An antibody Fv against a YCII-related protein

Our target is a YCII-related domain-containing protein from Actinomycetes, possibly just one domain of it. The site is mostly helical, with neighbouring loops and a stretch of strand, and it mixes hydrophobic patches with acidic side chains.

Here is the target: MSKTAAMAVFVVTYSYTADAEHRSAVRPVHREWLGTLPNLLVSGPTDADGAVLVFEGASAAEVDATVDQDPFVTDGSIVAERRTVGWTVVGGSLKDAFPTA

And here is the starting Fv: VH: EVQLQESGPSLVKPSQTLSLTCSVTGDSIIFALRSWIRKFPGNKLEYMGYILSEKYTYYHPSLKSRISITRDTSKNQYYLQLNSVTTEDTATYYCASGILSVWGAGTTVTVSS VL: DIVLTQSPATLSVTPGDSVSLSCRASQSVGRNLHWYQQKSHESPRLLIKYTSQLLSGIPSRFSGSGSGTDFTLSINSVETEDFGMYFCQQHQSRLTTFGGGTKLEIK

Predicted starting complex, target first:
């Protein structure tokens, strides 16, 4: 019997560089890319020059590899810092919309 | 698995145009930023530029007057054109993708008479 | 241009030694600093992104630290496959730049 990896939830955060004009120019391609991702659960910009992206996946490494292809990331001068962390969803009205891990 | 492979001439004469192709397999080039980097003799790496779309490219300022990066999404290829080369353009040329996490094998181009 | 200065230029060590490689930026790059390894006749390999985030498949003996202008790549207990060139790279500006490299060689 082979071991099947459990699906978990991961939160990716971006902190943006100050070049908002450049970021706006790349945003259309970034949004098209987001639309191709079957494992993206929810995402959006923050009011602090950043973004949150929530994925399901087997590991942080798998999610990082997906995010490495984001036009905002590959550009080089848009995302100043990012993190991927596992997230245990334990409460809230949308709790049951997320996989349990 | 994403793979990149450079192809083109290994020898170019001064004043000619250097043209290279990057063939990409395992991923579509439509959505990802595609880069060219070169390594000079003596291990100096220089980022040359990228293409994100036909209307969105970025070039190293010192190359801006003579560089062009283009793509053909139907062939899943992107291209480097460097005009008016000199011996200072002798280098190993790489195509790369992502946050420079996937690189081609590199192709060495010598510019000499 | 943001200039990255790597030191030392060459570091000669015996397998099992622990080493640190330095990268200094001419202006702050925050944490947008990345480390590559390049062995003879191979393409560069990304080891660490955003100062300290180890890529999948990279041995845990590699680590990165720093912020702003001063950055360090550390290798605990160098193994024979670790010898080669190491480059730092910044992405804080539209023009990404690389350091001049540190050669890690066997003594």
């Amino acid at each position: 019997m082979s071991k099947t990896a459990a699906m978990a939830v991961f939160v990716v955060t971006y902190s943006y560089t100050a070049d908002a004009e450049h970021r706006s120019a790349v945003r259309p391609v970034h949004r098209e890319w987001l639309g191709t991702l079957p494992n993206l659960l929810v995402s959006g910009p923050t009011d602090a020059d950043g973004a949150v992206l929530v994925f399901e996946g087997a590991s942080a490494a798998e999610v990082d590899a997906t995010v490495d292809q984001d036009p905002f990331v590959t550009d080089g001068s848009i995302v100043a810092e990012r993190r991927t962390v596992g997230w245990t969803v334990v409460g809230g009205s949308l709790k049951d919309a997320f996989p349990t891990a | 698995e994403v793979q990149l492979q450079e192809s083109g001439p290994s020898l170019v004469k001064p004043s000619q145009t250097l043209s290279l192709t990057c063939s990409v397999t395992g991923d579509s080039i439509i959505f990802a930023l595609r880069s060219w980097i070169r390594k000079f003799p003596g291990n100096k790496l220089e980022y040359m530029g990228y293409i994100l779309s036909e209307k969105y490219t970025y070039y190293h300022p010192s190359l801006k007057s003579r560089i062009s990066i283009t793509r053909d999404t139907s062939k899943n290829q992107y291209y480097l054109q460097l005009n008016s080369v000199t011996t200072e353009d002798t280098a190993t040329y790489y195509c790369a993708s992502g946050i420079l996490s996937v690189w081609g094998a590199g192709t060495t181009v010598t510019v000499s008479s | 241009d943001i200039v990255l200065t790597q030191s030392p230029a060459t570091l000669s060590v015996t397998p099992g030694d622990s080493v640190s490689l330095s990268c200094r930026a001419s202006q702050s790059v925050g944490r947008n600093l990345h480390w590559y390894q390049q062995k003879s006749h191979e393409s560069p390999r990304l080891l660490i992104k955003y100062t300290s985030q180890l890529l999948s498949g990279i041995p845990s003996r590699f680590s990165g630290s720093g912020s702003g202008t001063d950055f360090t790549l550390s290798i605990n207990s160098v193994e024979t496959e670790d010898f080669g060139m190491y480059f730092c790279q910044q992405h804080q500006s539209r023009l990404t730049t690389f350091g001049g490299g540190t050669k890690l060689e066997i003594k």

HC and LC mark the binder's heavy and light chains, each numbered sequentially rather than by an antibody scheme. Every structure and every change in binding comes from computation, and none has been measured.

At the start, HC Phe31, Leu52 and Tyr56 cover the target's helical surface from His22 to Thr36. LC Arg94 and Lys49 pair with target aspartates, while other LC residues meet the target from Val79 to Arg82. Each design alters the best sequence so far, which we will call the parent sequence.

Carrying LC N32W, in CDR-L1, the binder is predicted to bind far worse than the parent sequence. The asparagine hydrogen-bonds to the backbone of target Val79, whereas the tryptophan design cannot be placed reliably on the target. A bulky indole may simply not fit where a small amide approaches the backbone.

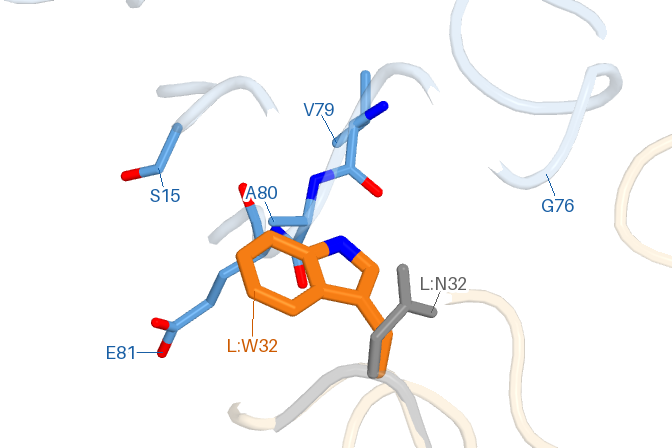
LC N32W is laid onto the parent's pose, with the old side chain gray, the new one orange, and target residues including Val79, Ala80 and Glu81 blue. In every panel, a dashed line is a polar contact in that particular model; the discussion ignores those that don't recur across predictions.

What happens to predicted binding with HC Y56T, in CDR-H2, is that it drops sharply. The tyrosine hydrogen-bonds to target His22 and lies against His22, Ala25 and Val26. Threonine yields no trustworthy pose, so we can only infer that its short, branched side chain covers too little of this helix.

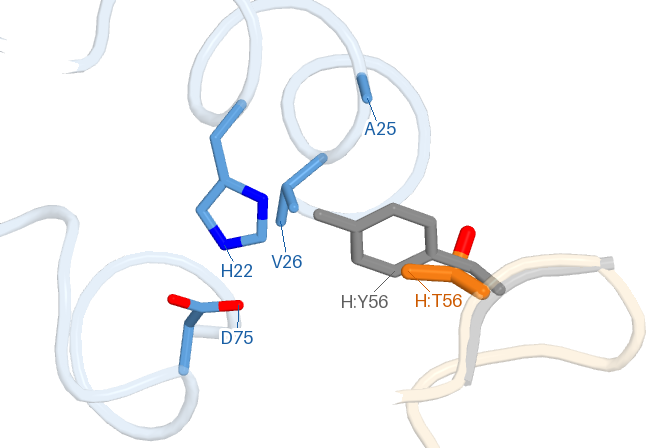
HC Y56T is overlaid on the parent's pose beside target His22, Ala25 and Val26.

With LC Y50K, in CDR-L2, the binder is expected to hold the target much less firmly. The tyrosine rests on target Ala80, Glu81 and Arg82, and with lysine the binding arrangement becomes uncertain. Plausibly, a flexible charged chain is a poor substitute for a broad ring against this strand.

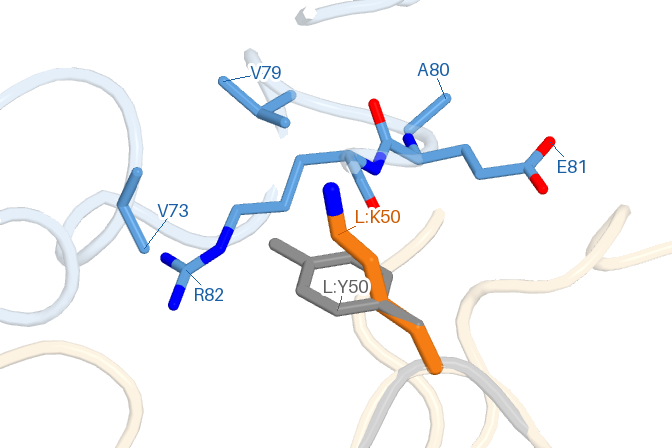
LC Y50K is superimposed on the parent's pose near target Ala80, Glu81 and Arg82.

With HC Y50D, in CDR-H2, the modelled complex seems about as tightly bound as before. The tyrosine's hydrogen bond to target Asp75 goes, and the aspartate finds no lasting partner. LC Asn32 also loses its bond to target Val79, and LC Arg94 its salt bridge to target Asp19. The contacts do not explain why this costs so little. The parent sequence stays.

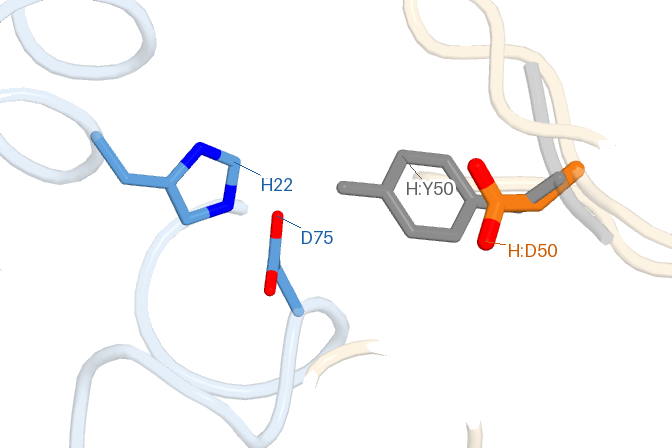
HC Y50D appears with target His22 and Asp75.

Carrying LC R94K, in CDR-L3, the binder is computed to bind much worse than the parent sequence. Arginine forms a salt bridge with target Asp19 and leans on His22, while the lysine design has no dependable pose. The charge is conserved, so the reach and flat, hydrogen-bonding guanidinium group of arginine probably matter.

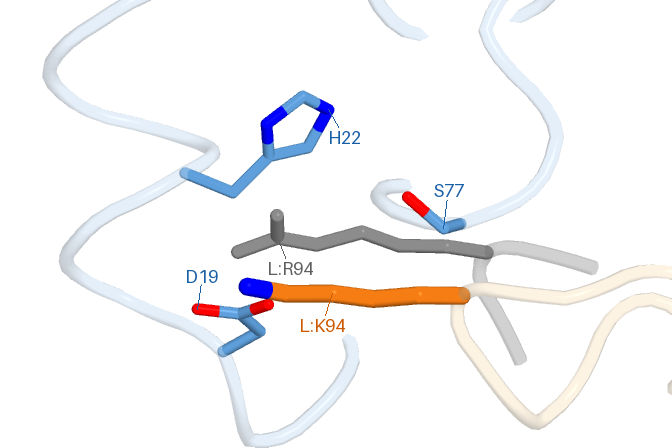
LC R94K is shown with target Asp19, His22 and Ser77.

What happens to predicted binding with HC L33Y, in CDR-H1, is that it stays roughly put. Tyrosine keeps the leucine's contacts with target Thr74 and Asp75, reaches Pro71, and hydrogen-bonds to Asp75. Meanwhile HC Tyr56 gains a bond to the backbone of target Ala25 but lets go of His22 and Val26. Gains and losses may cancel, and the mutation is not kept.

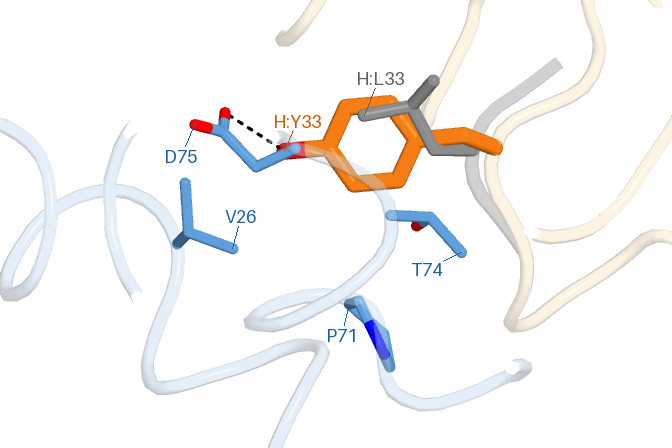
HC L33Y is drawn among target Pro71, Thr74 and Asp75.

With LC R94H, the binder is predicted to grip the target far less firmly. No convincing pose emerges to show what replaces the arginine's contacts with target Asp19 and His22. Histidine is shorter and mostly neutral, and together with the lysine result this suggests a preference for arginine itself.

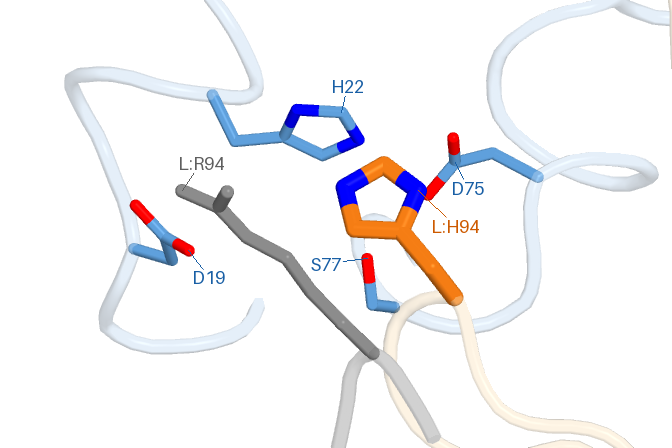
LC R94H appears alongside target Asp19, His22 and Asp75.

With LC Q92R, in CDR-L3, the computed complex seems more tightly bound. Glutamine only brushes target Thr17, Gly76, Ser77 and Ala80, whereas arginine settles against Ala80. Next door, LC Ser93 gains a backbone-to-backbone hydrogen bond with target Gly76, and LC Lys49 now packs against target Asp68. In exchange, HC Ile99 leaves target Val73, LC Arg31 loses its salt bridge to target Glu81, and LC Asn32 its bond to target Val79. The new arginine forms no salt bridge, so the benefit may come from packing and a reseated loop. This design becomes the parent sequence.

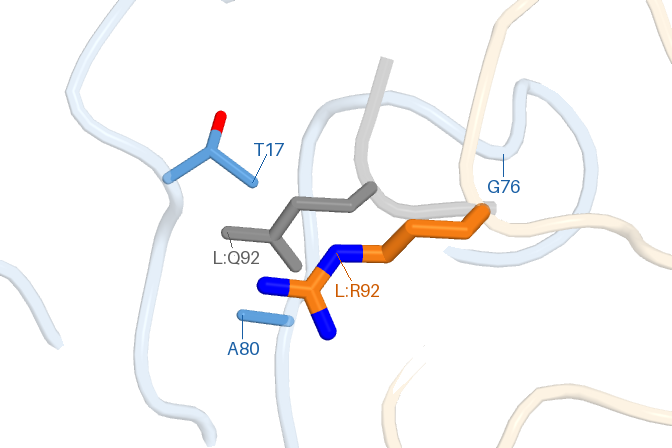
LC Q92R is shown with target Thr17, Gly76 and Ala80.

Carrying HC Y56L, the binder is expected to bind better than the parent sequence. Leucine gives up the tyrosine's contacts with target His22, hydrogen bond included, but still covers Ala25 and Val26, and LC Arg94 gains contact with target Asp75. Recalling threonine, we can infer that this position needs enough nonpolar reach more than it needs a hydroxyl. We carry the mutation forward.

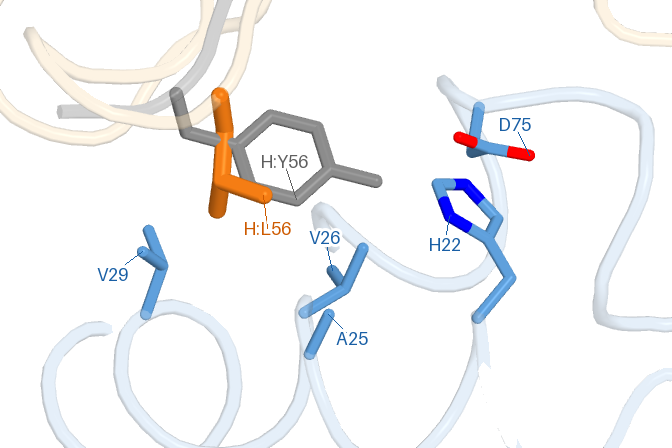
HC Y56L is drawn with target His22, Ala25, Val26 and Asp75.

What happens to computed binding with LC K49R, a framework mutation, is that it goes down. Both side chains lie against target Asp68 and form a salt bridge with it, and arginine even avoids the lysine's close approach to the like charge of target Arg82. Those contacts do not explain the decline, though HC Leu56 coming off target Val26 may contribute. Lysine stays.

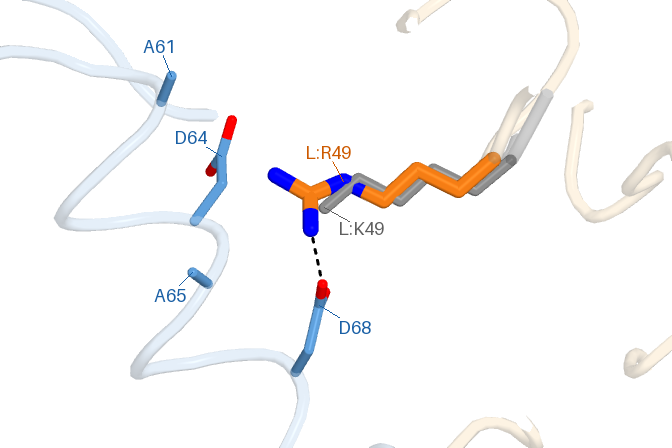
LC K49R appears near target Asp64, Ala65 and Asp68.

With LC Q53N, in CDR-L2, the binder is predicted to hold the target about as firmly. The glutamine initially bonded to the backbone of target Arg82, but in the present parent sequence it merely grazes Asp64. The shorter asparagine makes no persistent contact. There is apparently little to lose here, and the parent sequence is unchanged.

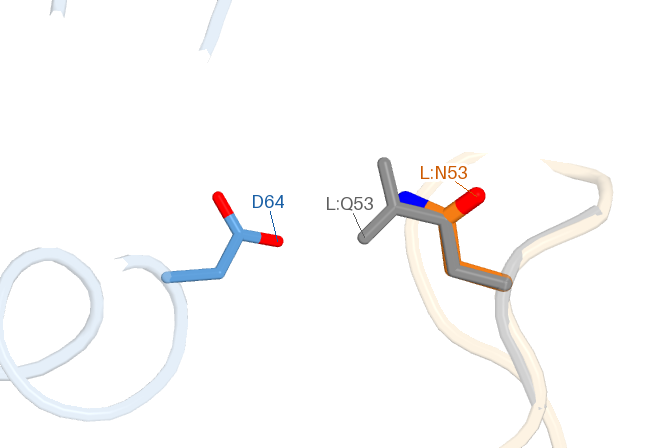
LC Q53N is shown with target Asp64.

With LC T96L, in CDR-L3, the modelled complex seems more tightly bound. Neither threonine nor leucine consistently touches the target, so contacts offer no explanation. Leucine might support the loop or the packing between HC and LC, but that is conjecture. The mutation joins the parent sequence.

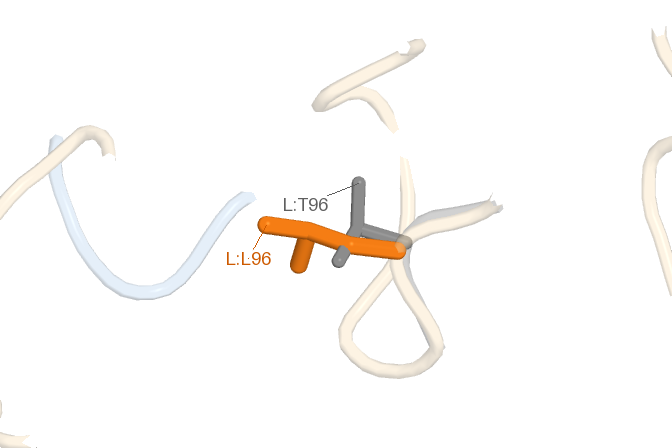
LC T96L is shown with no target residue close enough to draw.

Carrying HC I30P, in CDR-H1, the binder is predicted to bind better than the parent sequence. Isoleucine has no stable contact, and proline only skims target Glu32, but neighbouring HC Phe31 now reaches target Pro71. Proline restricts the backbone, so it may hold the loop in a shape that presents that ring well. We keep this mutation.

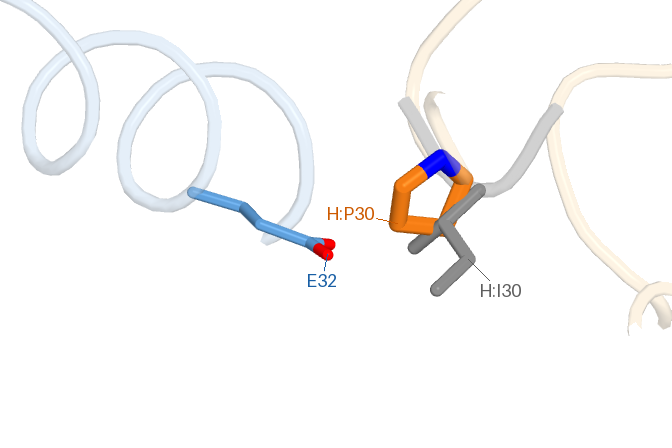
HC I30P appears beside target Glu32.

What happens to predicted binding with HC L52V, in CDR-H2, is that it falls steeply. Leucine spans target Val29 and Pro71, while valine, one carbon smaller, scarcely reaches Val29. HC Phe31 and Leu56 pick up contact with Val29, but LC Arg94 loses its salt bridge to target Asp19. The leucine's length seems necessary to fill this hydrophobic spot, and it stays.

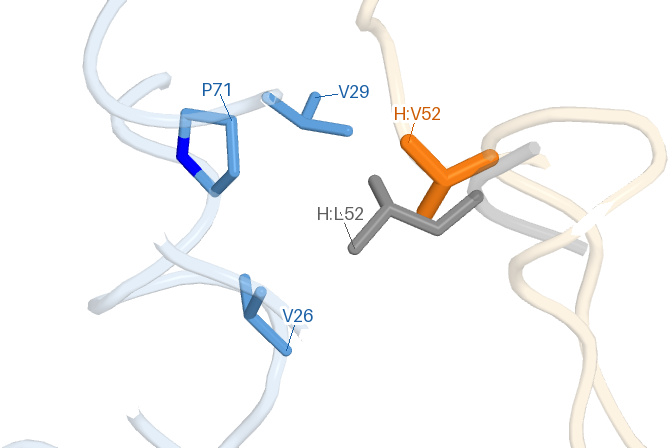
HC L52V is drawn with target Val26, Val29 and Pro71.

With HC L56E, the binder is expected to hold the target less firmly. Glutamate keeps the leucine's contact with target Ala25 but loses Val26. HC Phe31 also parts from target Pro71, and the salt bridge from LC Arg94 to target Asp19 breaks. A carboxylate probably suits this nonpolar patch poorly, and the mutation is left behind.

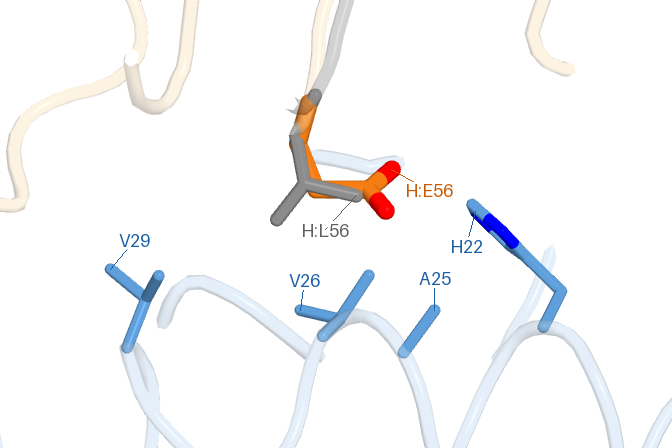
HC L56E appears with target His22, Ala25, Val26 and Val29.

The best design overall therefore carries HC I30P/Y56L and LC Q92R/T96L. It is predicted to bind far better than the starting Fv, and its interface is modelled with confidence.

Here is its sequence: VH: EVQLQESGPSLVKPSQTLSLTCSVTGDSIPFALRSWIRKFPGNKLEYMGYILSEKLTYYHPSLKSRISITRDTSKNQYYLQLNSVTTEDTATYYCASGILSVWGAGTTVTVSS VL: DIVLTQSPATLSVTPGDSVSLSCRASQSVGRNLHWYQQKSHESPRLLIKYTSQLLSGIPSRFSGSGSGTDFTLSINSVETEDFGMYFCQQHRSRLLTFGGGTKLEIK

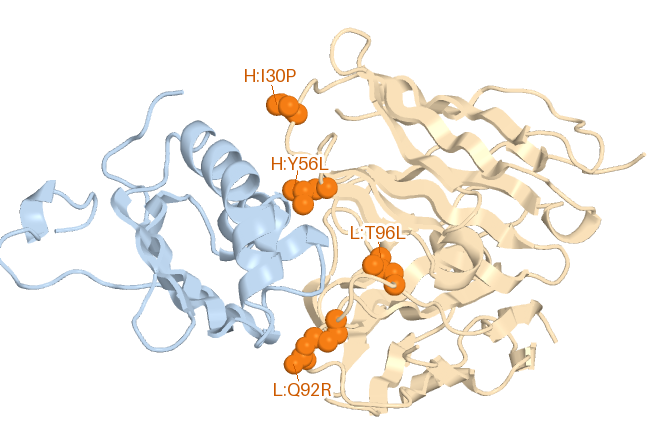
The whole final complex shows the target in pale blue and the binder in pale orange, with side chains that differ from the start as orange spheres.

So what does this target want from a binder? The predictions favor a hydrophobic HC surface over its helices: HC Phe31 on target Glu32, Trp33, Thr36 and Pro71, HC Leu52 on target Val29 and Pro71, and HC Leu56 on target Ala25 and Val26. Nearby, HC Leu33 and Ile99 meet target Thr74, and HC Tyr50 makes an apparently dispensable hydrogen bond to target Asp75.

From the LC, they favor particular basic side chains, with Arg94 facing target Asp19 and Lys49 facing target Asp68. They also favor a closely seated CDR-L3, with LC His91 and Ser93 bonding to the target backbone at Thr74 and Gly76, and LC Arg92 against target Ala80. Proline at HC 30 and leucine at LC 96 help, probably indirectly.

The predictions argue against shortening HC Leu52, putting threonine or glutamate at HC 56, and treating lysine and arginine as interchangeable at the salt bridges. Histidine at LC 94, tryptophan at LC 32 and lysine at LC 50 are also strongly disfavored, at least in the starting Fv. Across this site, the length and shape of a side chain seem to matter even when its chemical class is preserved.